The site on this target, a bacterial VOC domain-containing protein, posed a problem of mixed chemistry. Its strands and loops presented aromatic and aliphatic side chains beside basic residues and exposed backbone, so a nanobody had to cover nonpolar surface while accommodating polar groups. All structures and outcomes described here were computed, and no affinity was measured.

Target sequence: MQIRHVIIKVDDQDKALAFYTSVLGFRKSQDRPGRVRWLTVASPRGPKGVELVLESNAHAPARASQKALYDAVFPAAILSTKDIAAEYQRLKGLGVKFRGKPKKMGSSTFVFFDDTCGNYIVLLQSEP

Starting nanobody sequence: EVQLVESGGGLVQAGGSLRLSCVASGITFSSFWMAWYRQPPGNERDWVATIWFGSPIYADSVKGRFTVSRDNAKNTLYLQMNSLEPEDTATYYCWDVQQDIWGQGTLVTVSS

Predicted starting complex, target first:
Amino acid sequence: MQIRHVIIKVDDQDKALAFYTSVLGFRKSQDRPGRVRWLTVASPRGPKGVELVLESNAHAPARASQKALYDAVFPAAILSTKDIAAEYQRLKGLGVKFRGKPKKMGSSTFVFFDDTCGNYIVLLQSEP
Amino acid sequence: EVQLVESGGGLVQAGGSLRLSCVASGITFSSFWMAWYRQPPGNERDWVATIWFGSPIYADSVKGRFTVSRDNAKNTLYLQMNSLEPEDTATYYCWDVQQDIWGQGTLVTVSS
């Protein structure tokens, strides 16, 4: 058994694709039309074979759950970088909204950002 | 409206113990991610310990000596500090990471 697809709920799949590709730097991997659009992105930095599914929150339970977690500032995902200081400055320059500045936690550093799709995301540097 | 108030700081001799409390008002204890940081005199705030979904994580400098815990019924986060060293002298801050709210801090002074 392997991790291949991880689902994140989004309010608008076209907006999410633009944010995750043009702003975060992911690449579109799969985009299959249908009653339920199958839309995935992958990091060019890896890991290989792992994709993020940008799934619509169109179902009322999904919307309600996502809103509750967003309002309580529960992160929907933790994304890692090797240089959080550089990534923070790059993303801030592109208009990404952060909750405060990066904070150290031992050898790790983290910060929350808003993905504009109904989620908070933690950006994490696990190594200096 | 959420507020954090630290207490339990003071002067203690090396080798001694102190227990810090951080009392939350409001609904802070729906937060899964809370932390203790400390600011030594003339230095930046350093991470001490985190509680993440009830699981504690510690800085290497305090492992085995400090214990973080929480009591949801009392809306209180604790830091038990044992085997204190002069290097532990700092103002200790409680942080609700999700709400981005800090307490005012409590001073701990460890004398030789």

Residues were numbered sequentially along each chain, without an antibody numbering scheme. Each design introduced substitutions into the reference, the best binder up to that point.

In the starting model, the binder's Phe32 and Phe53 met the target's Phe74, while its Trp33, Trp95 and Val97 gathered around the target's Phe110. Binder Trp47 and Thr50 lay against target Met105, and binder Gln98 formed hydrogen bonds to target Ala72 and Arg99.

With W95Y and D100H in CDR3, the binder's predicted affinity fell sharply. Trp95 had rested against the target's Lys103 and Phe110, whereas Asp100 had only grazed its Arg99 and Gly100. The variant could not be placed reliably. A smaller ring or the loss of negative charge near an arginine may have been responsible.

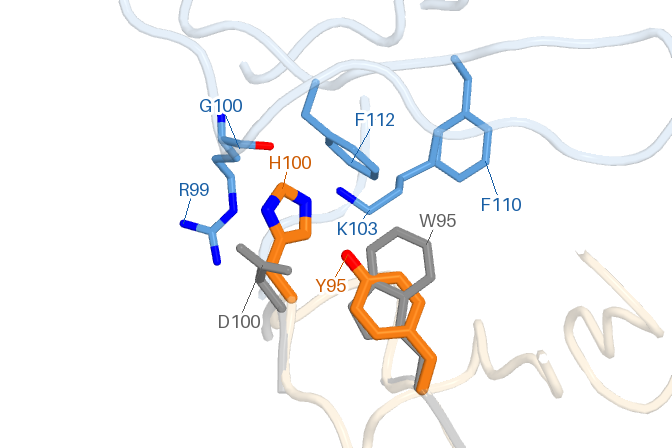
W95Y and D100H, laid onto the earlier pose near target Arg99, Lys103 and Phe110, with old side chains in gray, new ones in orange and target residues in blue. Dashes in these pictures mark polar contacts in a single prediction; the text follows the consensus of the predictions, so the two can differ.

When F32Y, T50Y, F53M and V97G were adopted, the target was predicted to be held far more weakly. The original residues, spread over all three CDRs, had contacted the target's Phe74, Pro75, Met105, Phe110 and Phe112. No credible complex emerged. Glycine removed a nonpolar side chain and tyrosine added bulk at position 50, but their effects could not be separated.

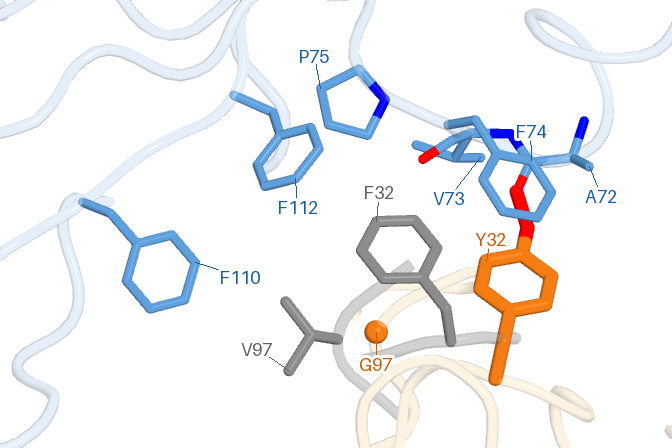
F32Y and V97G with target Phe74, Pro75, Phe110 and Phe112.

W52F and F53Y in CDR2 left predicted binding about as it was. Position 52 lost its contact with target Ile78, and Tyr53 only brushed target Phe74, which Phe53 had engaged. These contacts apparently contributed little in this pose, and the starting design remained the reference.

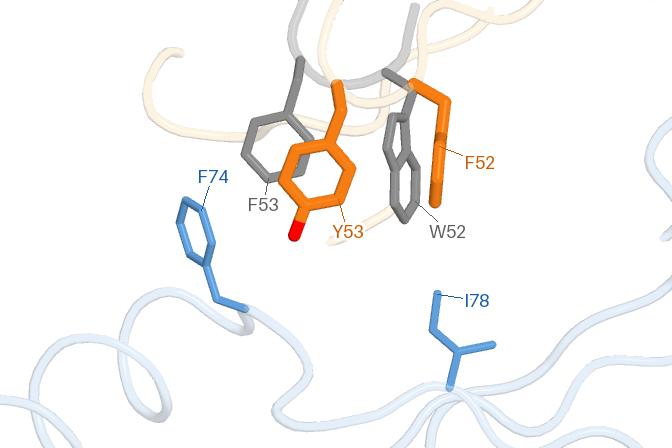
W52F and F53Y with target Phe74 and Ile78.

The F32I and I57E variant was predicted to associate more readily than the reference. In CDR1, Ile32 kept contact with target Phe74 but not Pro75, while position 57 in CDR2 made no lasting contact before or after. Binder Trp95 gained target Met105, and binder Phe53 left Phe74. A branched side chain may have let the interface settle differently, although neither substitution was isolated. Both were carried forward.

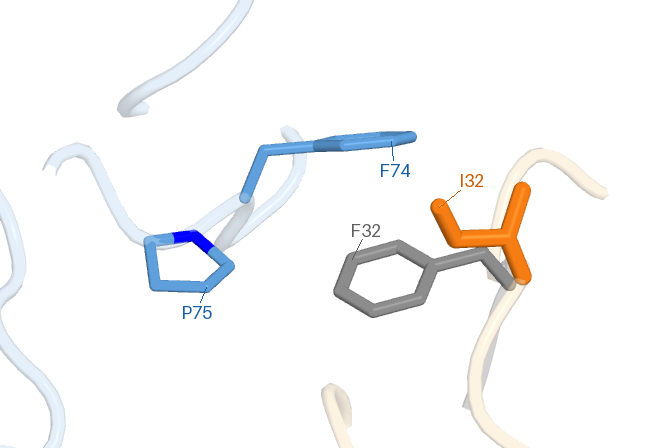
F32I with target Phe74 and Pro75.

The design with S30P, T50A, W52L and Q99L was expected to bind more avidly than this new reference. Leu52 lay against target Met105 and Phe110, where tryptophan had only skimmed Pro75, and binder Leu99 turned a glancing contact with target Ala72 into a firm one. Pro30 stayed marginal at target Phe74, and Ala50 largely withdrew from Met105.

Elsewhere, binder Ala35 and Tyr37 closed around Met105 and binder Phe29 reached Phe74. Tyr37 lost its hydrogen bond to the backbone of target Lys104, and binder Trp95 left Phe110. Smaller residues at 50 and 52 plausibly made room for the flexible methionine. All four substitutions entered the reference.

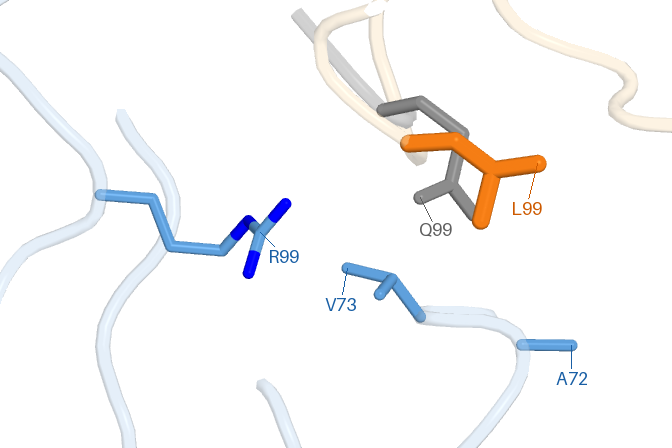
Q99L with target Ala72, Val73 and Arg99.

With W33F alone, predicted affinity rose. The smaller CDR1 ring retained the target's Pro75, Phe110 and Phe112 and gave up Val122, while binder Glu57 gained a hydrogen bond to target Ser107. Phenylalanine probably fitted this nonpolar patch better than the larger indole and allowed CDR2 to seat more closely. The substitution was kept.

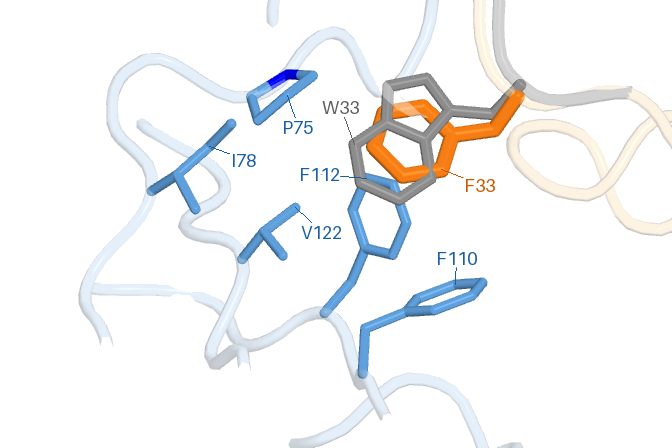
W33F with target Pro75, Phe110, Phe112 and Val122.

When S55F was introduced, the modelled hold on the target was about equally tight. Neither residue at this CDR2 position made persistent contact, so the added ring apparently had nothing to cover. Binder Phe53 lost target Leu124 without evident cost, and the reference stood.

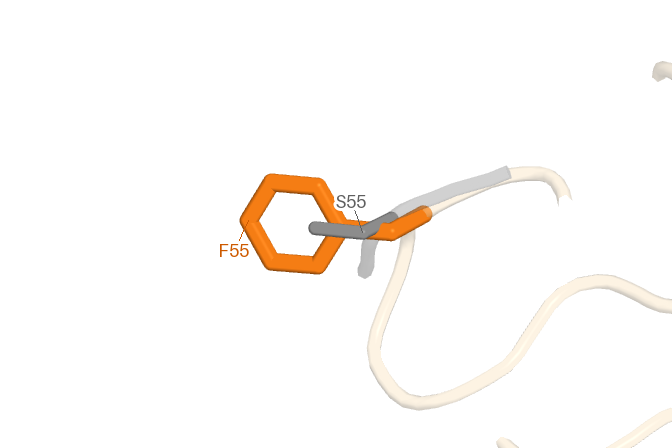
S55F, with no target residue near enough to be drawn.

The effect of F33L and L99G was to weaken predicted binding. Leu33 kept target Phe112 but lost Pro75 and Phe110, suggesting that it could not span the patch as a flat ring did. Binder Gly99 gave up target Ala72 and only grazed target Arg99, and binder Phe53 again lost Leu124. Both substitutions reduced nonpolar coverage, and both were discarded.

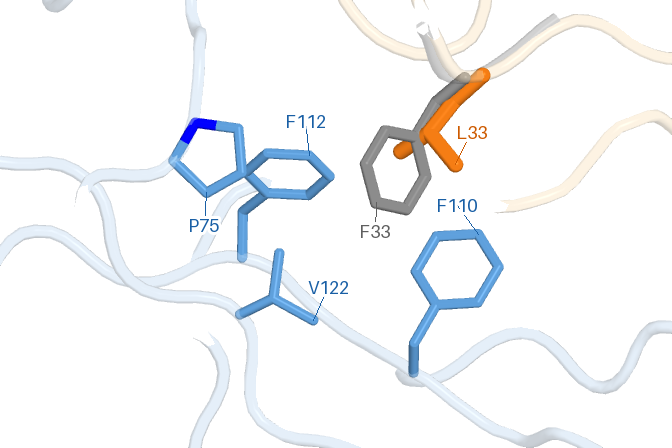
F33L with target Pro75, Phe110, Phe112 and Val122.

The A35L and L52T variant was predicted to associate far less readily than the reference. Both original residues had bordered target Met105, and Leu52 had also met target Phe110. No dependable binding mode was found. Leucine at 35 may have crowded the methionine, while the shorter, polar threonine may have left it poorly covered.

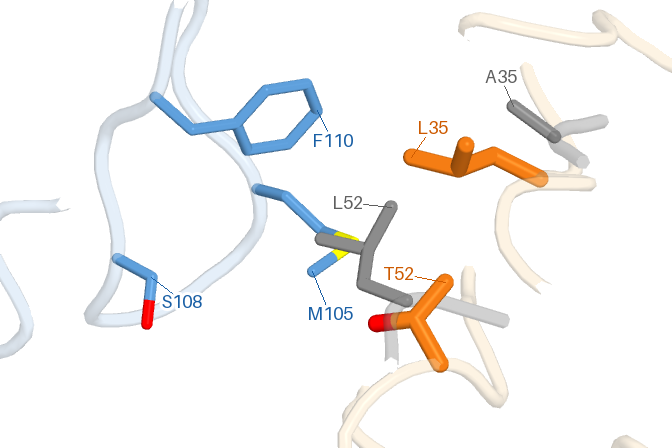
A35L and L52T with target Met105, Ser108 and Phe110.

A design combining A35T, F53I, E57Y and Q98L was expected to bind far less avidly. In the reference, Ala35 met target Met105, Phe53 covered target Ile78, Val122 and Leu124, and Glu57 was hydrogen-bonded to target Ser107. The Gln98 amide bonded to the backbone of target Ala72 and Val73, which a leucine side chain could not do. The variant's position was too uncertain to show which change mattered.

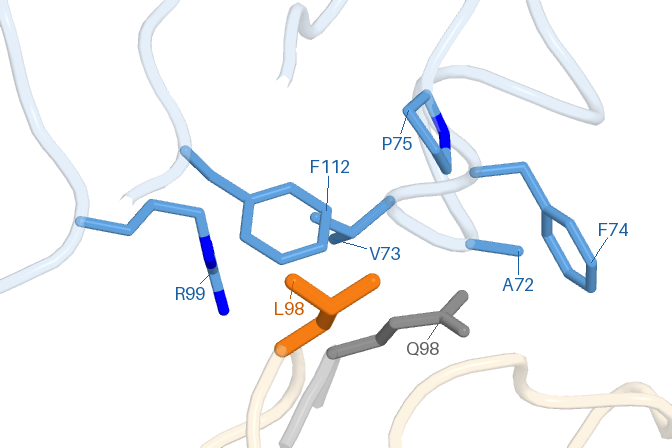
Q98L, laid onto the earlier pose, with target Ala72, Val73, Arg99 and Phe112.

With I32Y, F33L, L52M and Q98I, predicted affinity dropped steeply. The substitutions altered the residues facing target Phe74, Phe110 and Met105 and again removed the binder's Gln98 amide. No reliable complex was obtained. The result was consistent with a need for hydrogen bonding at 98 and a ring at 33, without establishing either.

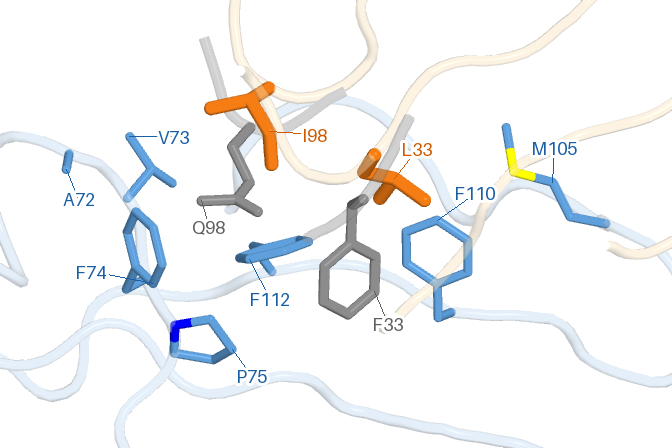
Q98I and F33L with target Ala72, Val73, Phe110 and Phe112.

Once L52M, F53Y, E57G and L99P were introduced, the target was predicted to be held much more weakly. The pose shifted. Met52 and Gly57 had no lasting contacts, forfeiting those with target Met105, Phe110, Gly106 and Ser107. Tyr53 moved from the target's Ile78, Val122 and Leu124 to its Phe74, and binder Pro99 lost target Ala72.

Binder Phe33 gained Met105, and the earlier Tyr37 hydrogen bond and Trp95 contact with Phe110 returned. These apparently did not compensate, particularly as binder Ala35 and Tyr37 left Met105 and binder Phe29 left Phe74.

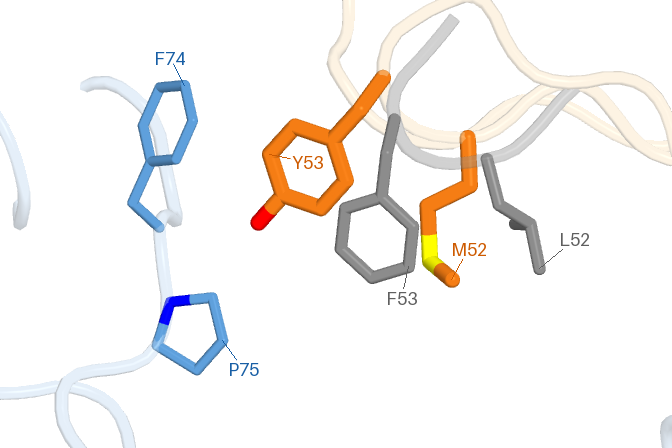
F53Y and L52M with target Phe74 and Pro75, the old binder laid onto the new pose.

Together, I32L, F33Y, A50L and L99E greatly weakened predicted binding. The replaced residues had met target Phe74, the Phe110 patch, the edge of Met105 and Ala72, respectively. The variant had no well-defined placement. A hydroxyl at 33 and a charge at 99 may have suited their nonpolar partners poorly, and Leu50 may have crowded Met105.

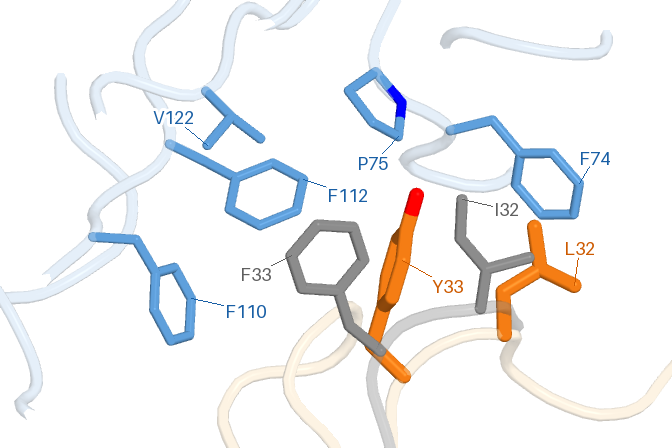
F33Y and I32L with target Phe74, Pro75, Phe110 and Phe112.

The F29Y, P30M, F33W and E57R variant was predicted to associate much less readily. Tyr29 and Met30 lost touch with target Phe74. Trp33 contacted target Ile78, Phe112 and Val122 but no longer Pro75 or Phe110, and Arg57 exchanged hydrogen bonds to target Ser107 for a faint contact with Ser108. Binder Ala35, Leu52 and Phe53 also lost contacts, suggesting that the bulkier residues disturbed the wider fit.

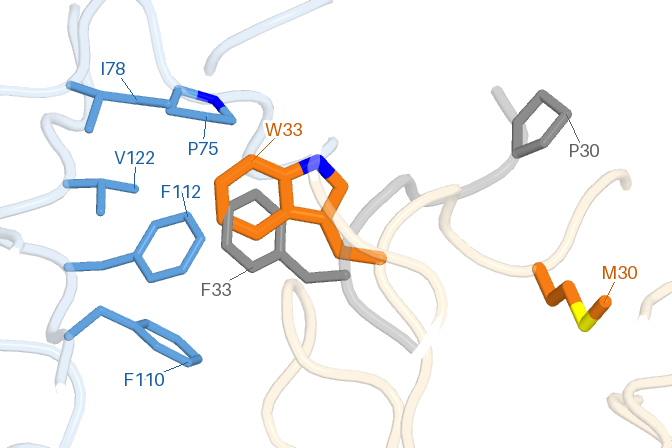
F33W and P30M with target Pro75, Ile78, Phe110, Phe112 and Val122.

The S31N variant was expected to bind less avidly than the reference. Both serine and asparagine at this CDR1 position only brushed target Phe74, so local contacts did not explain the decline. Farther away, binder Glu57 lost its hydrogen bonds to target Ser107 and binder Gln98 lost its nonpolar contact with target Val73, which may have accounted for it.

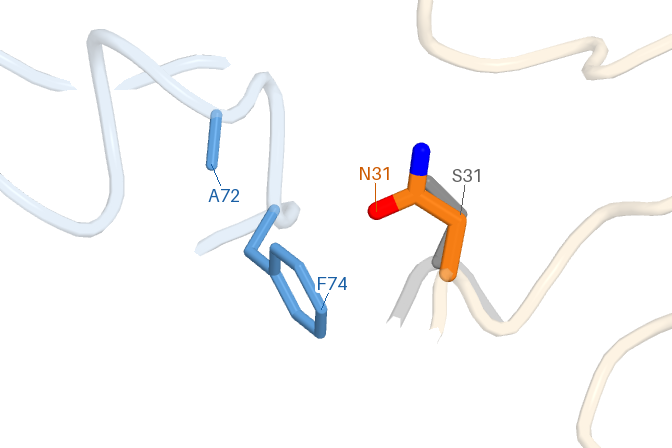
S31N with target Ala72 and Phe74.

With S31Q, predicted affinity held about steady. Gln31 lightly touched target Ala72 as well as Phe74, and binder Ile32 gained target Pro75. The distant contacts lost with asparagine were preserved, so an amide as such was evidently tolerated here. The reference was unchanged.

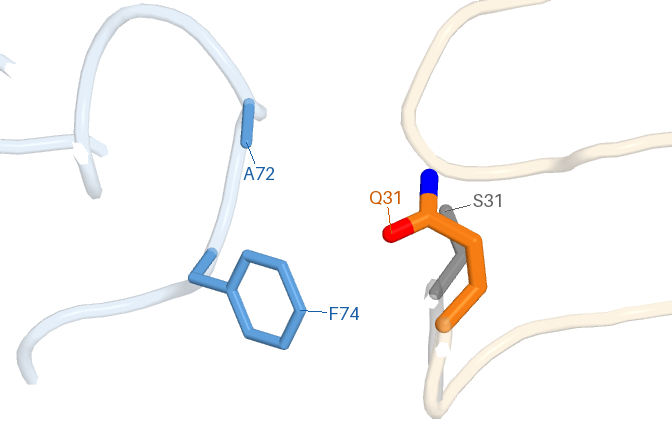
S31Q with target Ala72 and Phe74.

The best design overall was the one completed by W33F, carrying S30P, F32I, W33F, T50A, W52L, I57E and Q99L. Its interface was modelled with confidence, and its predicted binding was far stronger than that of the starting nanobody.

Final nanobody sequence: EVQLVESGGGLVQAGGSLRLSCVASGITFPSIFMAWYRQPPGNERDWVAAILFGSPEYADSVKGRFTVSRDNAKNTLYLQMNSLEPEDTATYYCWDVQLDIWGQGTLVTVSS

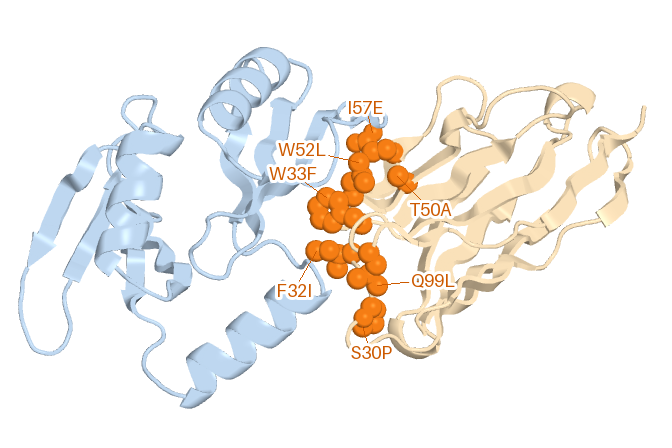
The final complex, with the target in pale blue, the binder in pale orange and side chains that differ from the start as orange spheres.

The predictions favored closely fitted nonpolar side chains over added bulk. The clearest preference was for phenylalanine over tryptophan at binder position 33, facing target Pro75, Phe110 and Phe112. Target Met105 was best enclosed by small residues at binder positions 35 and 50, together with Leu52, Tyr37, Trp47 and Trp95. Binder Phe29 and Ile32 covered target Phe74, Phe53 covered Ile78 and Val122, Val97 met Phe110, and Leu99 met Ala72. The favored polar residues were binder Gln98, bonded to the backbone of target Ala72 and Val73, and binder Glu57, bonded to target Ser107.

The predictions disfavored asparagine at 31 and found no benefit in an aromatic residue at 55. They also disfavored designs that enlarged positions 35 or 50, placed leucine or tyrosine at 33, or replaced Glu57, Gln98 or Leu99. These last preferences came from combined substitutions and were therefore less certain for any single position.